# A minibinder against a phosphoribosyltransferase domain

A tryptophan sits on a helix near the start of the target chain, offering its broad aromatic ring to a partner. Nearby are a second tryptophan in the tail, a helical surface rich in leucine, and a stretch of β-strand. The target is a phosphoribosyltransferase domain-containing protein from Thermoprotei, and the design is a 67-residue minibinder. Nothing here is measured in a lab: structures and outcomes alike are computed predictions.

Target sequence: MSVSVSELTWSDVLGLSLTLAEEVRRERIEVIVAVLRGGVYPALAIAARLGVERLYCVEFRKYSDDKPPRELSAAPQLVRDEVPELDGERVLVVDDVARTGSTLKAAKELVKSKGAGEVKTAVLVVRSSEMVEVPDYYGVFMKACPRFPWER

Starting binder sequence: MKVTFEDNLVIVSFPKGNKFWFIYEGDDKVKIYDGKDLKESTKSYEFHFLSKEELKEVFKIALSFLN

The two are predicted to dock like this:
Amino acid sequence: MSVSVSELTWSDVLGLSLTLAEEVRRERIEVIVAVLRGGVYPALAIAARLGVERLYCVEFRKYSDDKPPRELSAAPQLVRDEVPELDGERVLVVDDVARTGSTLKAAKELVKSKGAGEVKTAVLVVRSSEMVEVPDYYGVFMKACPRFPWER
Amino acid sequence: MKVTFEDNLVIVSFPKGNKFWFIYEGDDKVKIYDGKDLKESTKSYEFHFLSKEELKEVFKIALSFLN
């Protein structure tokens, strides 16, 4: 399958983030976890819109340390974890794009291991209909590879 | 959430969470640090912004969500 690129503007990302925030409002989120790097802006925008006062970051690696690098397909490796111990809080995990959902699955499992209660997931873009973890909320579906405004 | 704007810097603070420092370094690069204290932060990552004015504009627009 050939891969095409679709550019997203800051206006696009803002609009998707606002829409996601309003859709997620009913979940009464107490903690947002941003999946680095691209999840930072949508997480900040959603937190601002909903008035969420606790936001933390996680980072996963999708490629092995091999030479040449291989894409990790089933279990992305945790690189950075800033999530504190939780006590039943309702958590929203935010990323920019999900193709297979493997990173969302890993992040959700991590947050639950910290003691979270309900965990929901949101992304700006879903790229595939064949996923191991489907986000609870997404902005748009697109087969084309998104180019976010922060990726120039 | 509180946002502070300085010459080359945007600070986003969460009272019970992390702070984020967006530092414009020229050449369309912004380094992002997060954590409790910038001096103790050892990790950074980059976003692309055309200028420090664009960086600030993006956050001013995001702040409109607070209303």

Each variant makes one replacement in the binder and is compared with the running best, initially the starting design.

## Around the target's tryptophans

What happens with F49I, which trades an aromatic ring in a binder loop for a branched aliphatic side chain?

Result: The variant is a far poorer predicted binder. Binder F49 rests against target W10, whereas with isoleucine the complex has no reliable modelled arrangement. Both residues are hydrophobic, so the tryptophan probably needs the reach and flat face of a ring.

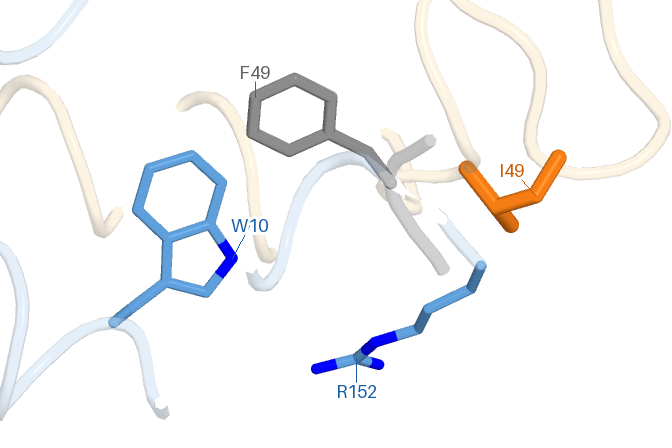
F49I is overlaid on the earlier design's pose near target W10 and R152, with the old side chain gray, the new one orange and target residues blue. Each close-up shows one of several predicted models, with close polar atoms joined by dashes; only those that persist from model to model count as bonds in the text.

Valine is at home in β-strands, so how does H48V fare in the binder's fifth strand?

Result: The predicted effect is strongly negative. Binder H48 makes a backbone-to-backbone hydrogen bond with target W150 and lies against target R152. Valine has the same backbone groups, yet the variant cannot be placed with confidence, which suggests that the histidine side chain helps hold this pairing together.

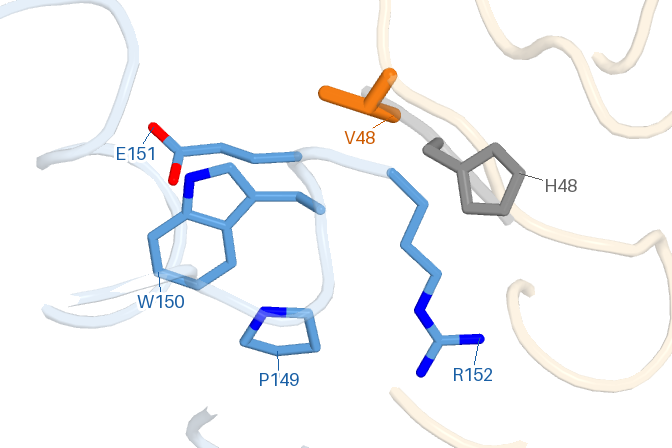
H48V is superimposed on the earlier pose beside target P149, W150, E151 and R152.

What about E54D, which keeps a negative charge on the binder's helix but shortens the side chain by one carbon?

Result: It is predicted to bind much worse. Binder E54 only grazes target W10 and R152, so its contacts hardly explain why the docking becomes uncertain. Aspartate's shorter reach and weaker tendency to form helices are possible causes.

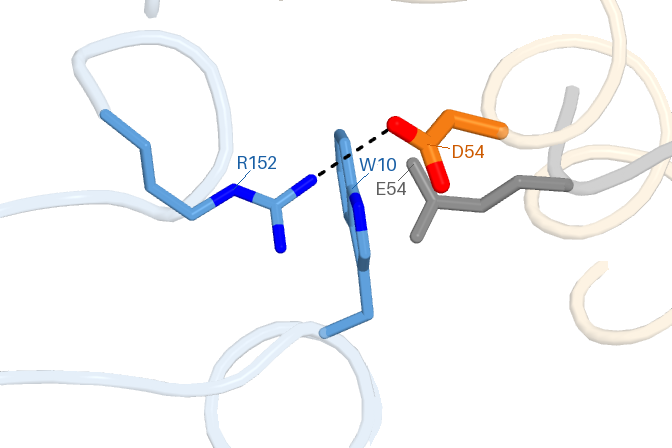
E54D is shown with target W10 and R152.

Back on the fifth strand, what does H48Q do by putting a flexible amide in place of the ring?

Result: This variant is a much poorer predicted binder. The histidine's contacts with target W150 and R152 give way to an unsettled complex. Since neither polar glutamine nor nonpolar valine can stand in, the flat ring itself may be what suits the target's arginine.

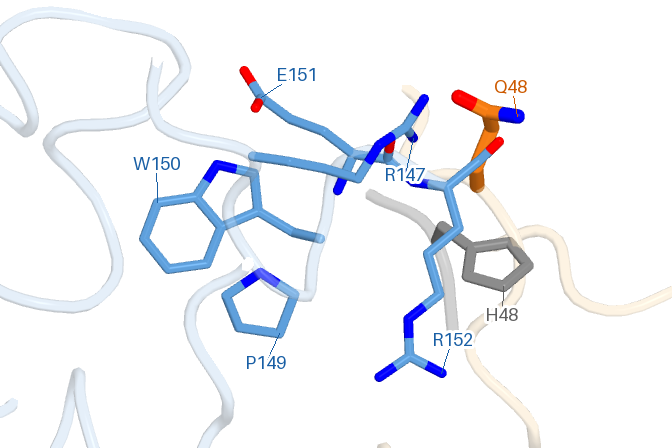
H48Q is laid over the earlier pose near target R147, P149, W150, E151 and R152.

## The binder's sheet and the target's strands

What follows from G17F, which adds a large ring to the binder's third strand?

Result: Predicted binding is far worse. Binder G17 skims the target from E53 to Y56, and with phenylalanine no dependable binding position emerges. The chains probably pass too closely here to admit a ring, or the backbone may need glycine's flexibility.

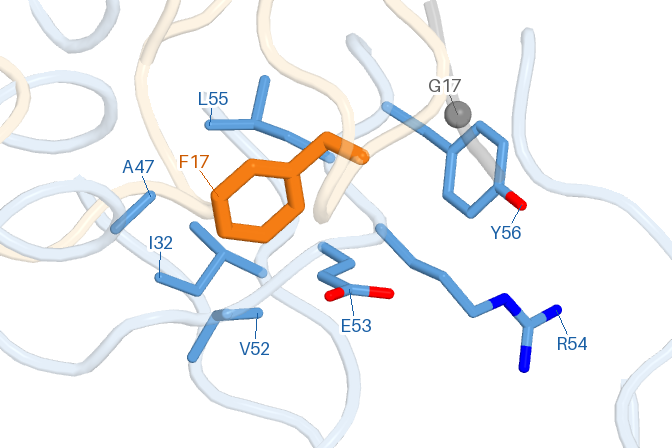
G17F is placed on the earlier pose, with target residues including E53, R54, L55 and Y56.

On the binder's second strand, how does F14L, a swap to a smaller hydrophobic residue, compare?

Result: The replacement has a large negative predicted effect, and the starting design remains the running best. Binder F14 nestles among target L44, A47, E53 and L55, while the leucine variant finds no convincing fit. Leucine may be too small to span this patch between helix and strand.

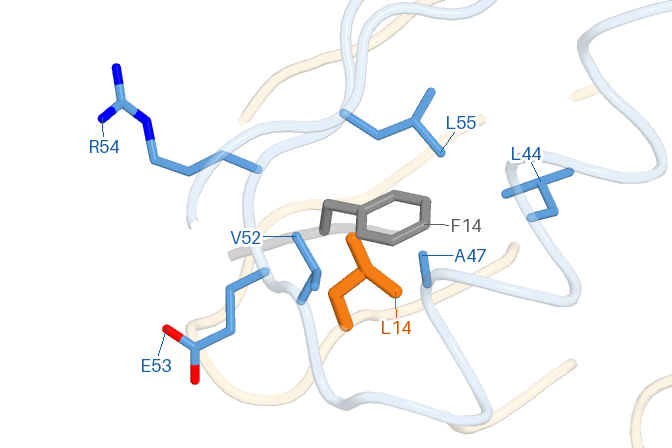
F14L appears among target L44, A47, V52, E53, R54 and L55.

What does D34Y do, exchanging an acid on the binder's fourth strand for tyrosine?

Result: The variant is predicted to bind far better and becomes the running best. Binder D34 forms a salt bridge with target R80, but also sits near the like charge of target E82. Tyrosine gives up the salt bridge, keeps a backbone hydrogen bond to R80, lies against target Y56, C57 and E82, and hydrogen-bonds to the C57 backbone. Relief of repulsion and broader packing plausibly both help.

The surrounding interface shifts too. Binder Y45 now meets target E59 and hydrogen-bonds to both E59 and R80. Meanwhile, binder K16 loses its backbone pairing with target E53 and its contact with target R54, and binder N18 loses its hydrogen bond to target E82.

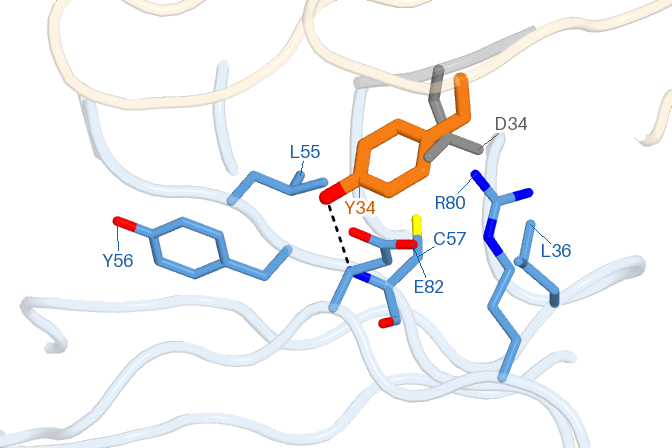
D34Y is drawn with target L36, L55, Y56, C57, R80 and E82.

With Y34 in place, what comes of I32M on the same binder strand?

Result: The predicted effect is positive, and M32 is carried forward. Binder I32 has no consistent contact with the target, but methionine reaches target V40. Its longer, unbranched side chain seems to close a hydrophobic gap.

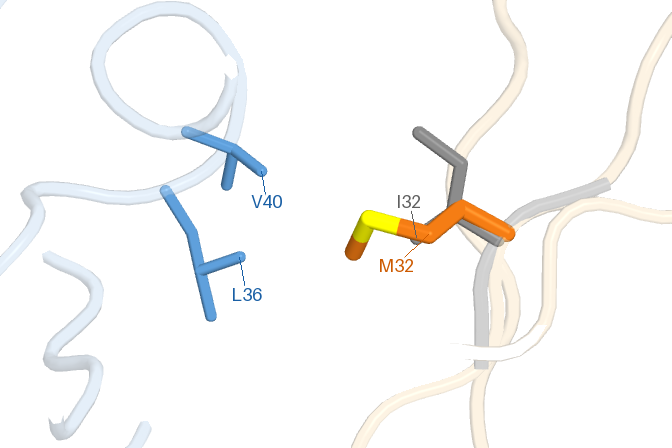
I32M is shown next to target L36 and V40.

## The binder's helix and an outlying loop

How does the binder's helix respond to E54I, a change from charged to hydrophobic?

Result: This variant is a poorer predicted binder than the running best. Isoleucine, like glutamate, only brushes target W10, and binder H48 no longer rests against target W150. Branching next to the backbone may disturb the helix and its neighbours without adding useful contact.

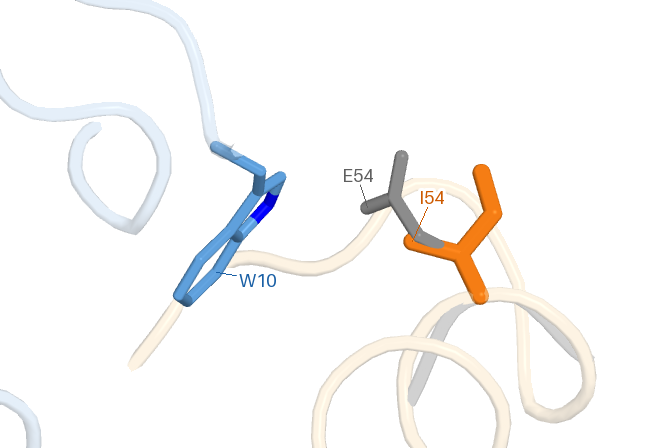
E54I is seen beside target W10.

Does reversing a charge in a binder loop, with D28K, make a difference?

Result: Predicted binding is about the same, and the running best keeps D28. Neither side chain stays in touch with the target, which probably explains why either charge is tolerated.

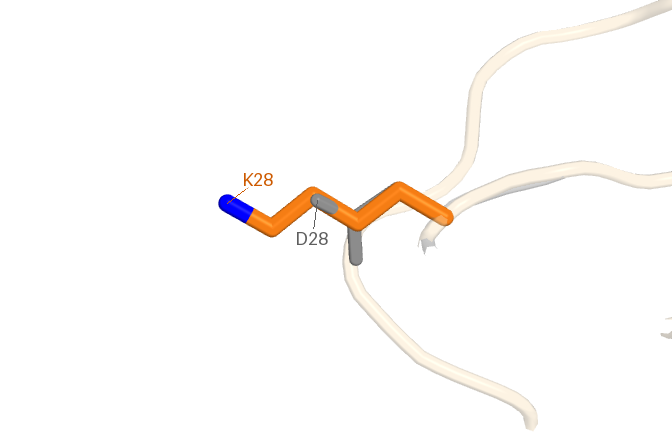
D28K is shown with no target residue near enough to draw.

What happens when I61E puts an acid in place of a hydrophobic residue on the binder's helix?

Result: The variant is a better predicted binder, so E61 joins Y34 and M32 in the running best. Binder I61 sits against target L14, which glutamate scarcely reaches, and a backbone hydrogen bond from binder V58 to target Y41 also disappears. These losses do not explain the gain. Glutamate may simply suit a partly exposed helical position better.

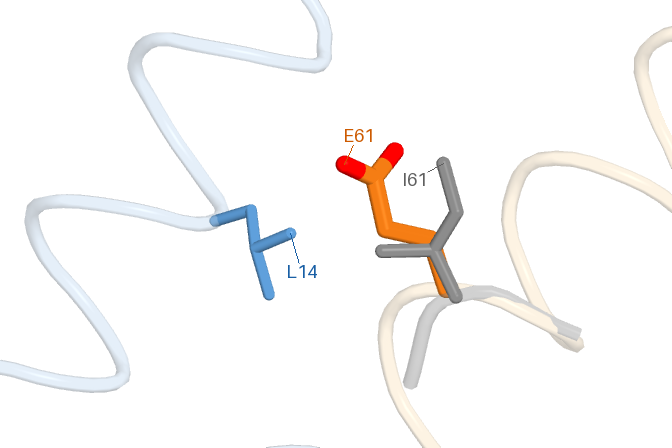
I61E appears alongside target L14.

What about E54W, which sets a binder tryptophan near one of the target's?

Result: It is predicted to bind far worse. The new ring presses against target W10, where glutamate makes only glancing contact, but binder H48 loses its packing against target W150. The same loss accompanies E54I, hinting that a bulky hydrophobic residue here unsettles the grip on the target's tail.

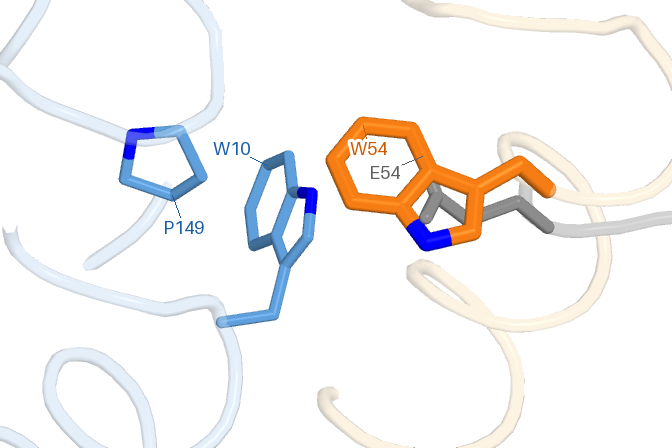
E54W is drawn with target W10 and P149.

One helical turn along, what is the effect of V58L, which adds a single carbon?

Result: The predicted effect is sharply negative. Binder V58 fits against both W10 and Y41 of the target. Leucine keeps the W10 contact and makes a backbone hydrogen bond to Y41, but no longer packs against that tyrosine. The space appears to be shaped for the more compact valine.

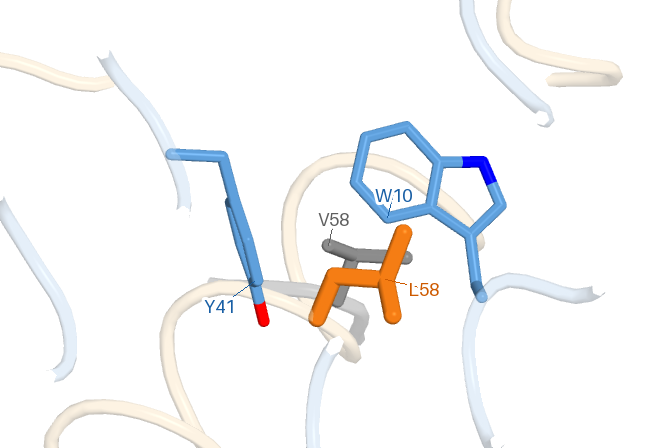
V58L is shown with target W10 and Y41.

## The face of the sheet and the rim of the helix

On the binder's fourth strand, how does M32K fare, with a similarly long side chain that ends in a charge?

Result: The variant is a much poorer predicted binder. Binder M32 lies against target V40, and with lysine the placement of the binder becomes unreliable. Taken with the isoleucine comparison, this suggests that the position needs both reach and nonpolar character, since burying a charge is costly.

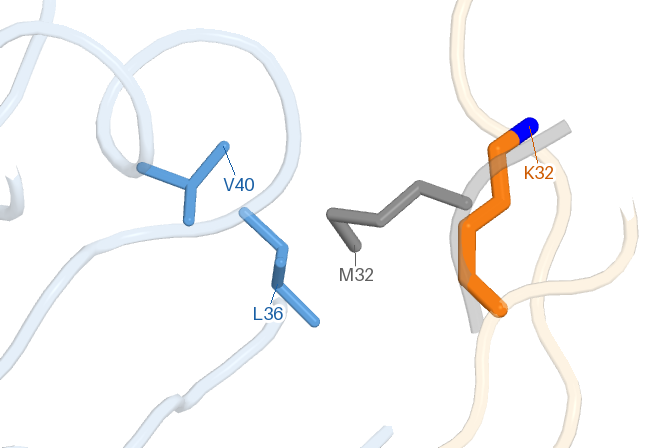
M32K is pictured near target L36 and V40.

What does a charge reversal on the binder's helix, E54R, bring?

Result: Predicted binding is essentially unchanged, and E54 stays. Arginine makes the same faint contact with target W10 as glutamate. The sign of the charge seems unimportant here. What these residues share, and aspartate, isoleucine and tryptophan lack, is a long, flexible, water-friendly side chain well suited to a helix.

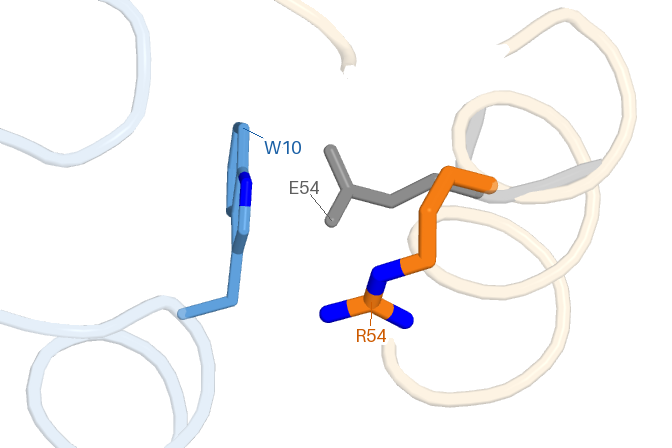
E54R is displayed beside target W10.

And what of F20E, which replaces a ring on the binder's third strand with an acid?

Result: This variant is predicted to bind far worse. Binder F20 covers target V40, L44, L55 and C57, while glutamate leaves the complex without a trustworthy arrangement. The likely reason is that it removes broad packing and brings a charge to a nonpolar patch with nothing to balance it.

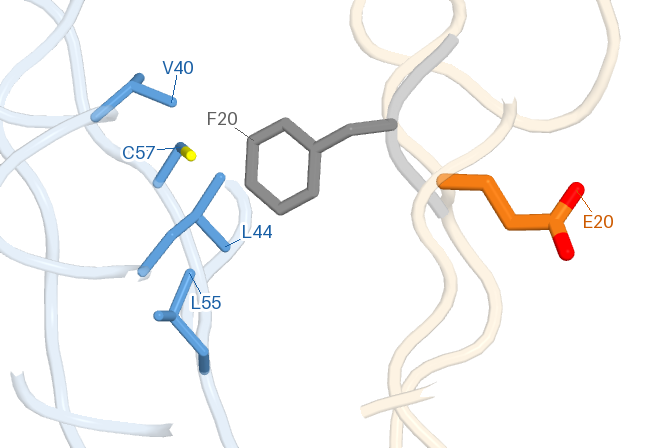
F20E is overlaid on the earlier pose among target V40, L44, L55 and C57.

## The whole interface

The overall best design carries I32M, D34Y and I61E. It is predicted to bind far better than the starting design, and its interface is modelled with confidence.

Final binder sequence: MKVTFEDNLVIVSFPKGNKFWFIYEGDDKVKMYYGKDLKESTKSYEFHFLSKEELKEVFKEALSFLN

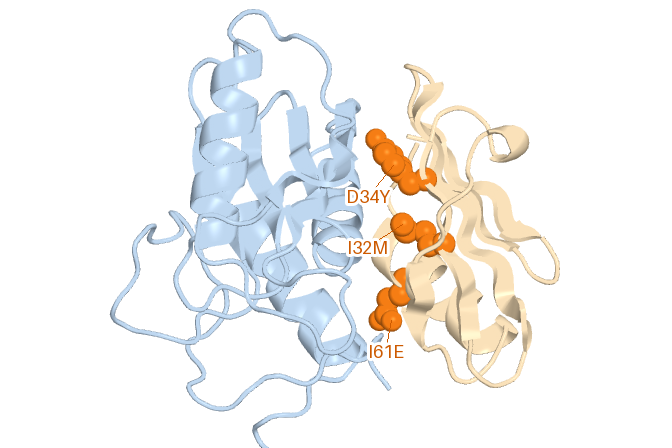
The final complex shows the target in pale blue and the binder in pale orange, with side chains that differ from the start as orange spheres.

So what does this target want from a binder? The predictions favor aromatic rings on its hydrophobic centre, with binder F14 and F20 covering target L44 and L55, and a long nonpolar residue such as M32 reaching target V40. Beside target C57 and E82, they prefer tyrosine to aspartate at binder position 34, even at the cost of a salt bridge. At target W10 they favor the binder's aromatic F49 and compact V58, and along the target's tail they favor binder H48 against W150 and R152.

At the rim, the predictions favor a long, charged side chain of either sign at binder position 54, and glutamate over isoleucine at 61. They argue against bulk at binder G17, charge at positions 20 and 32, a short acid or bulky hydrophobic residue at 54, leucine at 58, and giving up the rings at 14, 48 and 49.